The target was a UPF0033 domain-containing protein from Pseudomonadota.

Target sequence: MADSPEIAHFLDISNDICPMTFVKTKLFLERLDAGALLDVRLKGPEPLNNVPRSVRDHGHEILSLAPEDPARPETDAPHRLVIRKTA

Starting minibinder: GFDIDAEARRIARAFVEYFRTNPDFARRFSRRDAIAYFRRQIAKEYPDPRLVRKIVERFRRELAKYQ

Co-folded model of the target and the binder:
């Protein structure tokens, strides 16, 4: 893989539905070292509500959540959620 | 190394956690329908049927504790 420094870890769950969105994100974060960054691509009203909530409930930090395309802010369009794994 | 039993436990517990923390979603399923739904999702992600059986067996046990 040609690793990009900006995208240390990437997870695309935009084609998943809850609970798989939640499960995949949680398990990915469990494998990461503290301080690692995870970039999650997701869409839909349920994942956009549930995944960030889960991340916060497990004590991780959300650095950003924004539409992938700023012209497409609706919940059914892809968004990017950047998470810092905390200890 | 990969520990199939530990992974099965982690996956199953994450699903049960979702059911516990999202009661509106959980209310849409009987226990039987939840297990069937879970099996379908896991089979899509893991081609090894032995792993799928272990995950589903663990899910059934964890779900029983929730209720």
């Amino acid at each position: 893989m040609a690793d990009s420094p900006e995208i240390a870890h990437f997870l695309d769950i935009s084609n998943d539905i809850c609970p798989m969105t939640f499960v995949k994100t949680k398990l990915f974060l469990e494998r990461l070292d503290a301080g690692a960054l995870l970039d999650v691509r997701l869409k839909g009203p349920e994942p956009l509500n549930n995944v960030p909530r889960s991340v916060r409930d497990h004590g991780h930090e959300i650095l950003s959540l924004a539409p992938e395309d700023p012209a497409r802010p609706e919940t059914d369009a892809p968004h990017r959620l950047v998470i810092r794994k905390t200890a | 190394g990969f520990d199939i039993d530990a992974e099965a436990r982690r996956i199953a517990r994450a699903f049960v956690e979702y059911f516990r923390t999202n009661p509106d979603f959980a209310r849409r399923f009987s226990r039987r329908d939840a297990i069937a739904y879970f099996r379908r999702q896991i089979a899509k992600e893991y081609p090894d049927p032995r792993l799928v059986r272990k995950i589903v067996e663990r899910f059934r046990r964890e779900l029983a504790k929730y209720q």

None of these binders was made or assayed, so every structure and every effect on binding is a prediction.

The first design carried F25→Y/E45→G, and predicted affinity stayed about the same. In the binder's second helix, F25 had rested against target P19, whereas tyrosine offered a hydrogen bond to target E46. In the third helix, E45 had lain against target M20 and K24, forming a salt bridge with the lysine but sitting near the like charge of target D16. Glycine gave up attraction and repulsion alike. These effects may have cancelled, and the starting binder remained the parent sequence, the best so far and the basis for comparison.

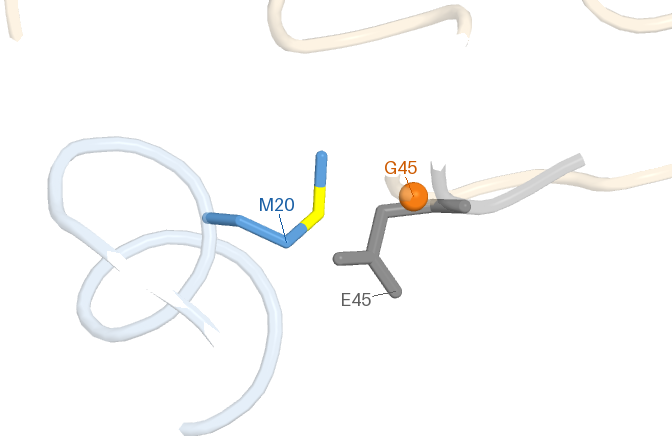
E45→G near target M20, with the old binder laid onto the new pose; old side chains are gray, new ones orange and target residues blue. The close-ups each come from a single predicted structure, whose polar contacts are dashed; a bond that most other predictions lack is treated as absent in the text.

Next came Y18→H/Y37→N, with a large predicted loss. Y18, in the binder's first helix, had nestled against target C18, P19 and F22 and hydrogen-bonded to target N50. Binder Y37, in the third helix, had touched the same proline and bonded to the backbone of target C18. With both tyrosines replaced by smaller polar residues, the binder could not be placed reliably on the target, and this design could not apportion the blame.

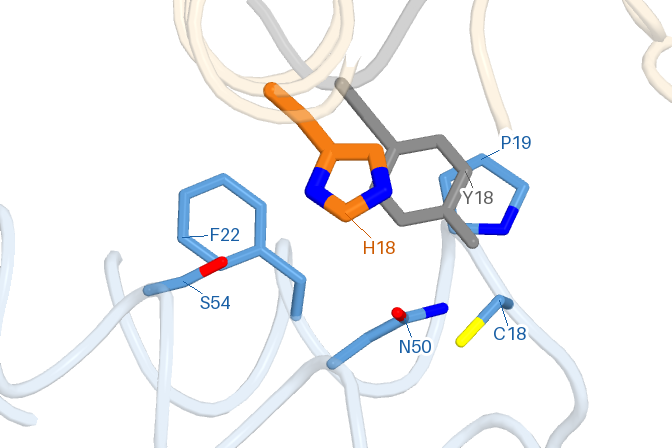
Y18→H with target C18, P19, F22, N50 and S54.

With Y18→H/Y37→H, predicted affinity decreased. Binder H18 still met target P19 and F22, but the contact with C18 and the bond to N50 were gone, while binder H37 only grazed the target from I17 to P19. The loss was milder than in the previous design, which differed only at position 37, suggesting that a ring served better there than a short amide.

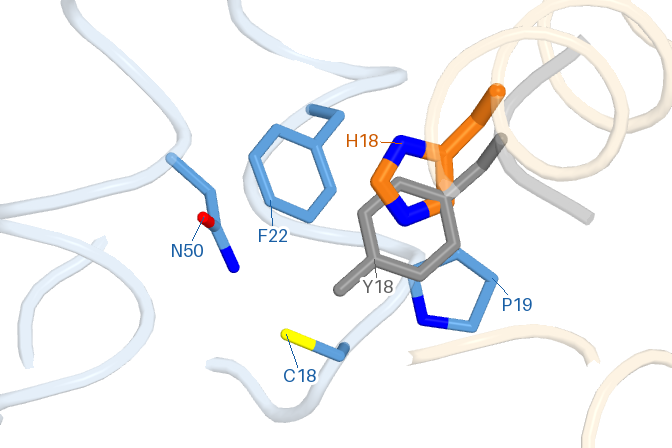
Y18→H beside target C18, P19, F22 and N50.

F25→Y on its own left predicted affinity essentially unchanged. Where phenylalanine had leaned on target P19, tyrosine only brushed C18 and P19, and this time it made no hydrogen bond to target E46. The added hydroxyl seemed to offer nothing dependable, and the substitution was not kept.

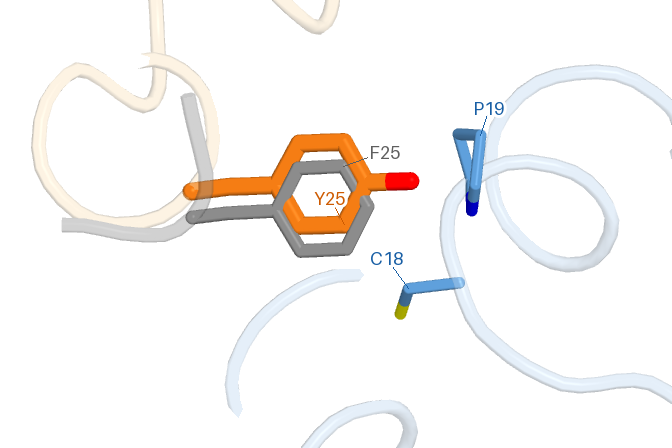
F25→Y near target C18 and P19.

The pair Y18→N/I35→V produced a large predicted loss, and no trustworthy bound arrangement emerged. I35, in the binder's third helix, had made no lasting contact with the target, whereas binder Y18 had supplied both a broad ring and a hydrogen bond. That made the tyrosine the likelier cause, although valine could also have altered the binder's internal packing.

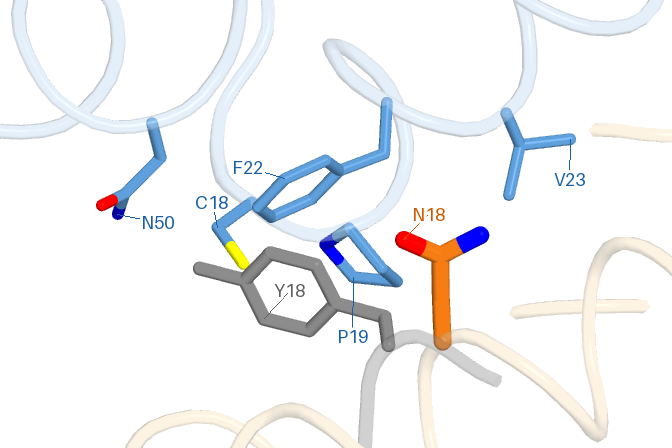
Y18→N among target C18, P19, F22, V23 and N50.

Y18→N was then tried alone, and predicted affinity decreased sharply. The binder again lacked a well-defined position, so this substitution was damaging without any help from the valine. Asparagine can form hydrogen bonds, but it was probably too short to cover target C18, P19 and F22 while also reaching N50.

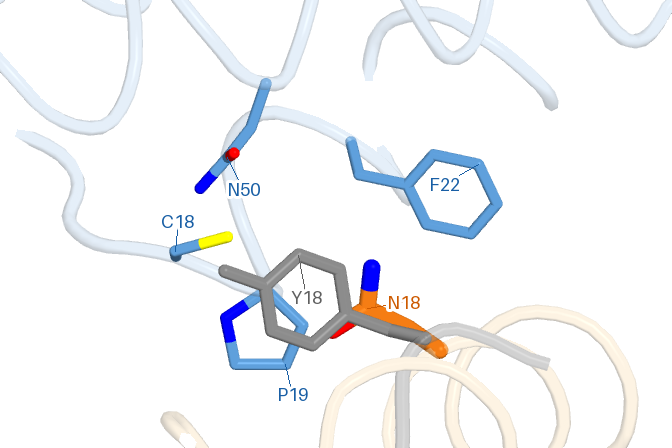
Y18→N with target C18, P19, F22 and N50.

The K54→L design brought neither a predicted gain nor a loss. This position lay in the binder's fourth helix, where neither lysine nor leucine engaged the target in any sustained way. Trading a charge for a hydrophobic group added nothing to the interface, and the parent sequence stood.

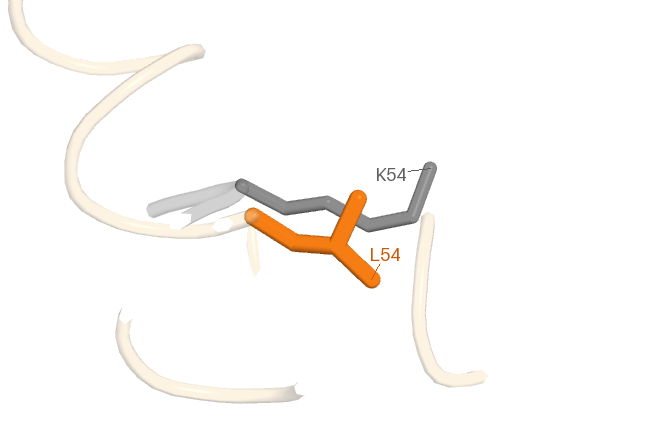
K54→L, with no target residue close enough to be drawn.

For A14→K/R28→L, the predicted loss was large. A14, in the binder's first helix, had fitted against target V23 and K26, while R28, in its second helix, had no regular partner on the target. The variant gave no reliable complex to inspect. A long, positive lysine plausibly crowded a space suited to a methyl group and repelled target K26, but its effect was not separated from that of losing the arginine.

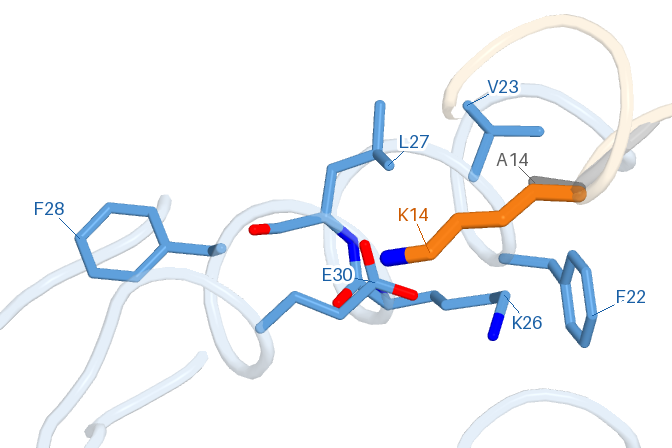
A14→K laid onto the earlier design's pose, with target F22, V23, K26, L27, F28 and E30.

Predicted affinity decreased steeply with Y18→L, and the binder's placement became uncertain. Leucine preserved hydrophobic character, but it lacked the flat ring that had lain against target P19 and F22 and the hydroxyl available to target N50. Hydrophobicity alone was apparently not enough at this position.

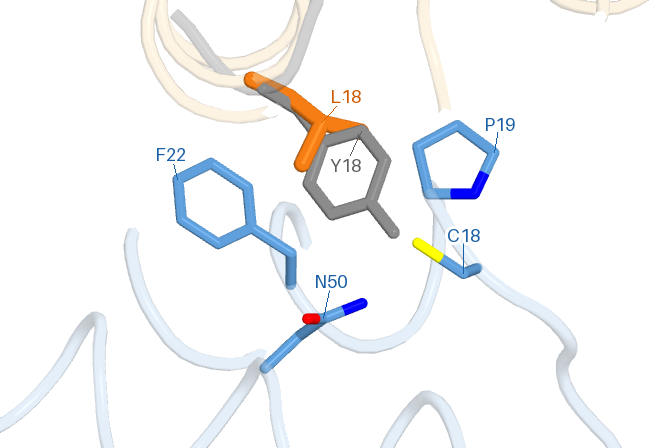
Y18→L alongside target C18, P19, F22 and N50.

F15→R led to a large predicted loss. From the binder's first helix, phenylalanine had covered a nonpolar patch formed by target P19, M20 and V23. No convincing binding mode was found with arginine, probably because burying a charge is costly on a surface that offers no countercharge.

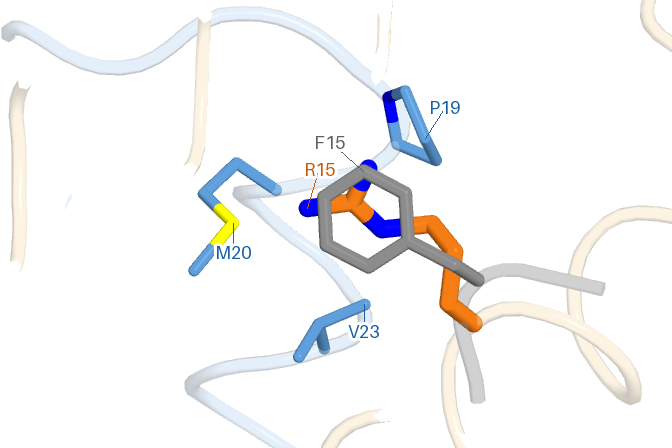
F15→R with target P19, M20 and V23.

One helical turn earlier, I11→R greatly decreased predicted affinity. Isoleucine had sat against target L27, a simple pairing of two aliphatic side chains. The arginine variant could not be positioned with any certainty, so the explanation was again an inference: a long, charged residue seemed poorly matched to this hydrophobic stretch of the target helix.

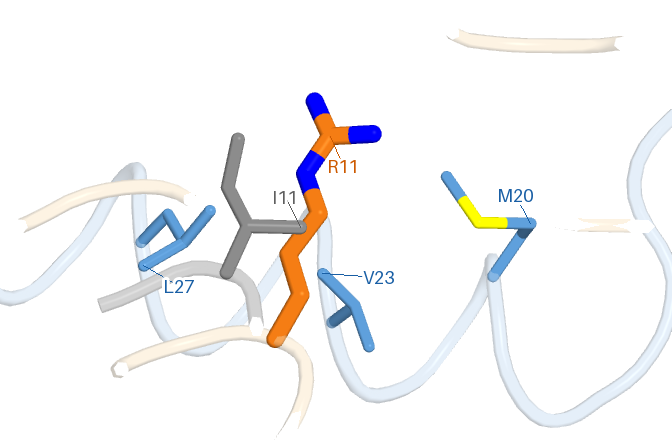
I11→R laid onto the earlier design's pose, with target M20, V23 and L27.

The N22→L design showed a predicted loss. In the loop after the binder's first helix, asparagine had hydrogen-bonded to target R53, which a leucine side chain cannot do, and leucine found no other steady partner. Binder F25 also came away from target P19, and binder Y37 lost its bond to the backbone of target C18. The loop may therefore have helped to seat the neighbouring helices.

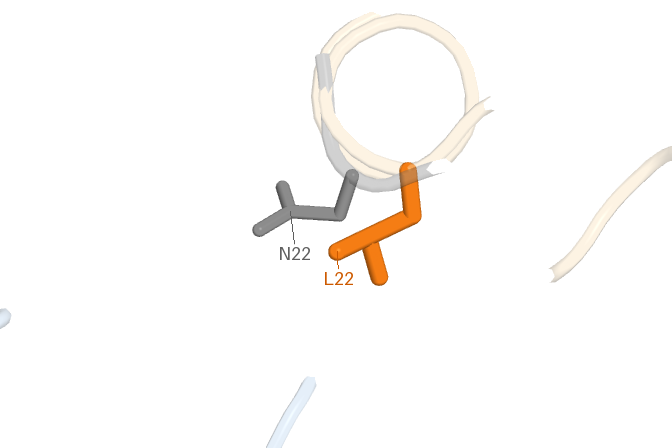
N22→L, with the old binder laid onto the new pose and no target residue near enough to be drawn.

With Q41→I, predicted affinity increased. Glutamine in the binder's third helix had touched target M20, while isoleucine lay against both M20 and P19, and binder F38 also reached that proline. A branched hydrocarbon presumably suited this nonpolar patch better than an amide. The gain came even though binder F25 and Y37 drew back from target P19 and Y37 gave up its backbone hydrogen bond. This design became the parent sequence.

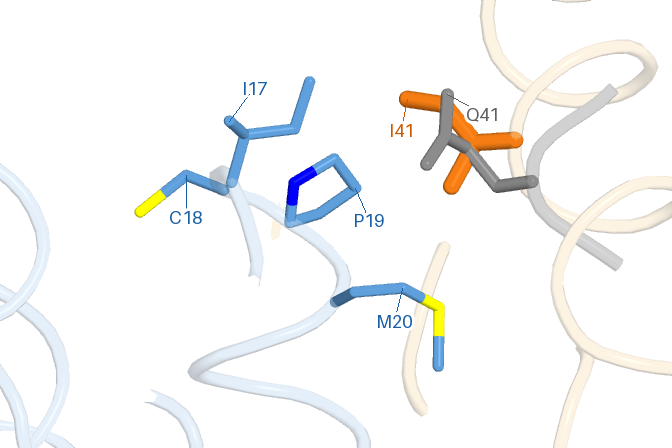
Q41→I beside target I17, C18, P19 and M20.

On that background, E17→D/Y37→R gave a predicted loss. E17, in the binder's first helix, had lain along target F22 and K26, with a salt bridge to K26 and a hydrogen bond to H58. Aspartate, one methylene shorter, held on to the lysine but reached neither of the others. Binder R37 scarcely met the target, much like the tyrosine in the parent sequence. A new salt bridge from binder R28 to target E46 and a restored bond from binder Y18 to target N50 did not compensate. Reduced reach at position 17 was a reasonable explanation, though neither substitution was tried alone.

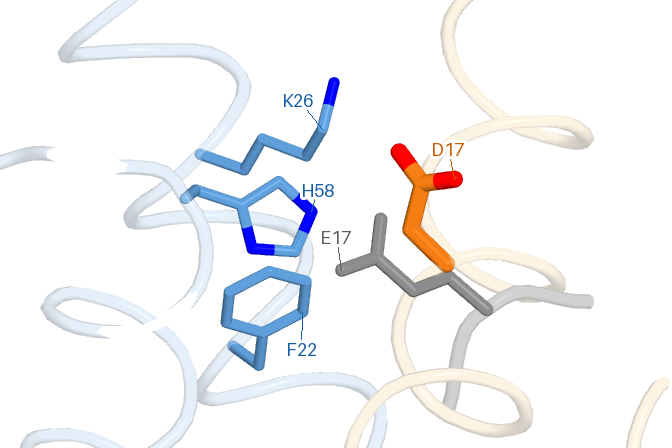
E17→D with target F22, K26 and H58.

Predicted affinity decreased for I41→E/E45→S. Glutamate at binder position 41 only skimmed target I17 and M20, giving up isoleucine's close fit to P19 and M20. Serine at binder position 45 stayed against target M20, exchanged the salt bridge to K24 for a hydrogen bond, and removed the negative charge near D16. The contacts pointed to a charge beside the nonpolar patch as the more probable liability, and the pair was not retained.

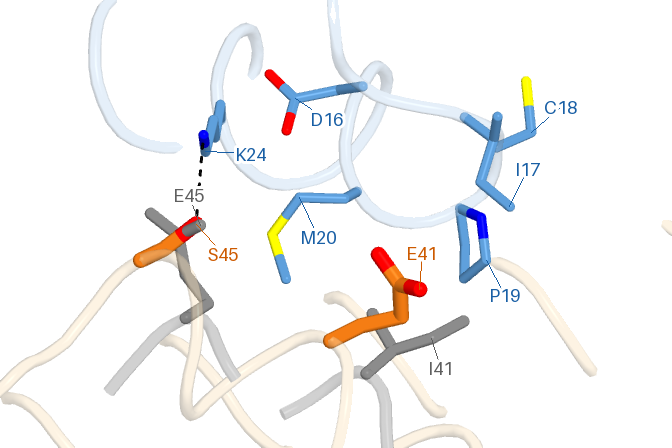
I41→E/E45→S among target D16, I17, C18, P19, M20 and K24.

The combination F38→V/E45→S yielded a predicted gain. Binder S45 again touched target M20 and hydrogen-bonded to K24, without glutamate's repulsion from D16. Valine at position 38, in the same binder helix, lost phenylalanine's contact with target P19. Meanwhile, binder F25 returned to that proline, binder I11 to target L27, and binder Y18 to its bond with target N50. Relief of the charge conflict and room to resettle may both have contributed, so the credit belonged to the pair. Both substitutions joined I41 in the parent sequence.

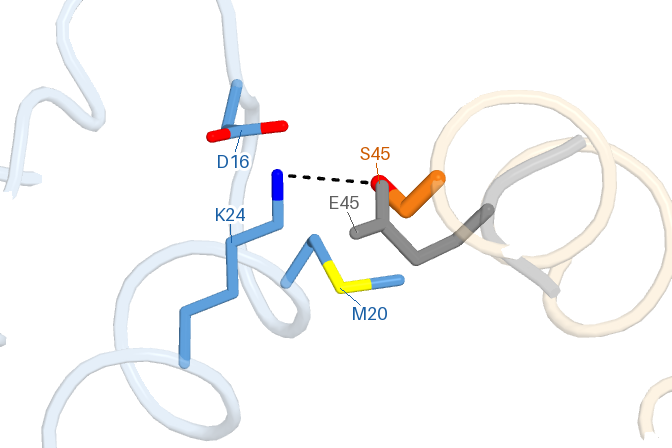
E45→S near target D16, M20 and K24.

I41→Q/F59→Y resulted in a predicted loss. Binder I41 had by now spanned target I17, P19 and M20, and the returning glutamine kept only I17. Position 59, in the binder's fourth helix, had no persistent target contact with either aromatic residue. An effect on the binder's own fold could not be excluded, but the result agreed with the earlier preference for isoleucine over glutamine.

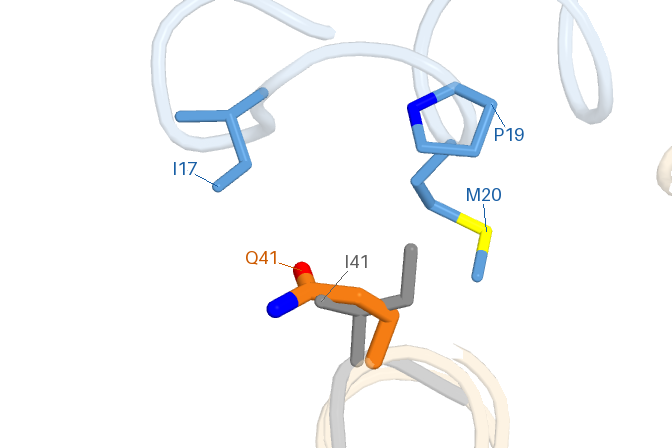
I41→Q with target I17, P19 and M20.

When Y18→N was introduced into the current parent sequence, predicted affinity decreased greatly. This time the complex could be examined: asparagine still touched target P19 and F22, but had lost the contact with C18 and the hydrogen bond to N50. The changes in the binder's third helix had not made this tyrosine dispensable.

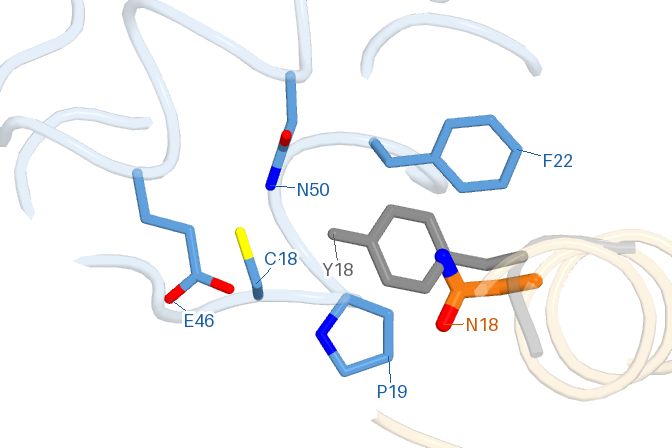
Y18→N beside target C18, P19, F22, E46 and N50.

The best design overall carried F38→V/Q41→I/E45→S, all in the third helix. Together they gave a large predicted gain over the starting binder, with a confidently modelled interface.

Final sequence: GFDIDAEARRIARAFVEYFRTNPDFARRFSRRDAIAYVRRIIAKSYPDPRLVRKIVERFRRELAKYQ

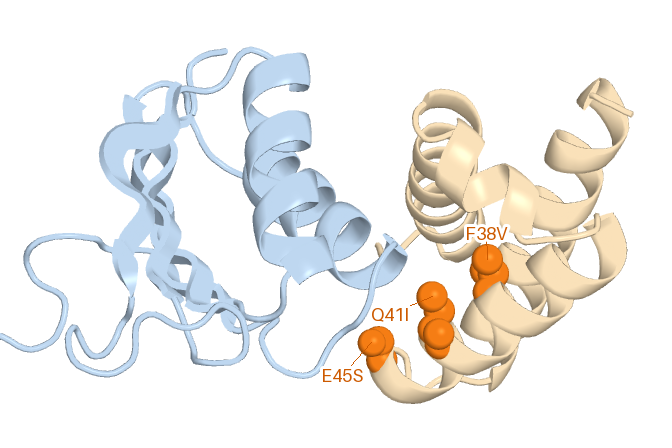
The whole final complex, with the target pale blue, the binder pale orange and the side chains that differ from the start as orange spheres.

The predictions favored a binder that surrounded target P19 and M20 with nonpolar side chains. Binder F15 and I41 were central to that cover, with F25, Y37 and Y46 around them in the final model. Binder position 25 tolerated either phenylalanine or tyrosine, while position 18 called for tyrosine, whose ring met target C18, P19 and F22 and whose hydroxyl could reach N50. Farther along the target helix, the favored designs kept a hydrophobic I11 against target L27 and a small A14 against target V23 and K26.

Around that core, the predictions favored polar groups of suitable length and charge: binder E17 reaching target K26 and H58, and a neutral S45, in combination with V38, bonding to target K24 without opposing D16. Asparagine was preferred to leucine at binder position 22, although its bond to target R53 was absent from the final model. The clearest things to avoid were replacing binder Y18 and putting arginine at positions 11 or 15. Paired substitutions also argued, less directly, against lysine at 14, a shorter acid at 17 and glutamate at 41.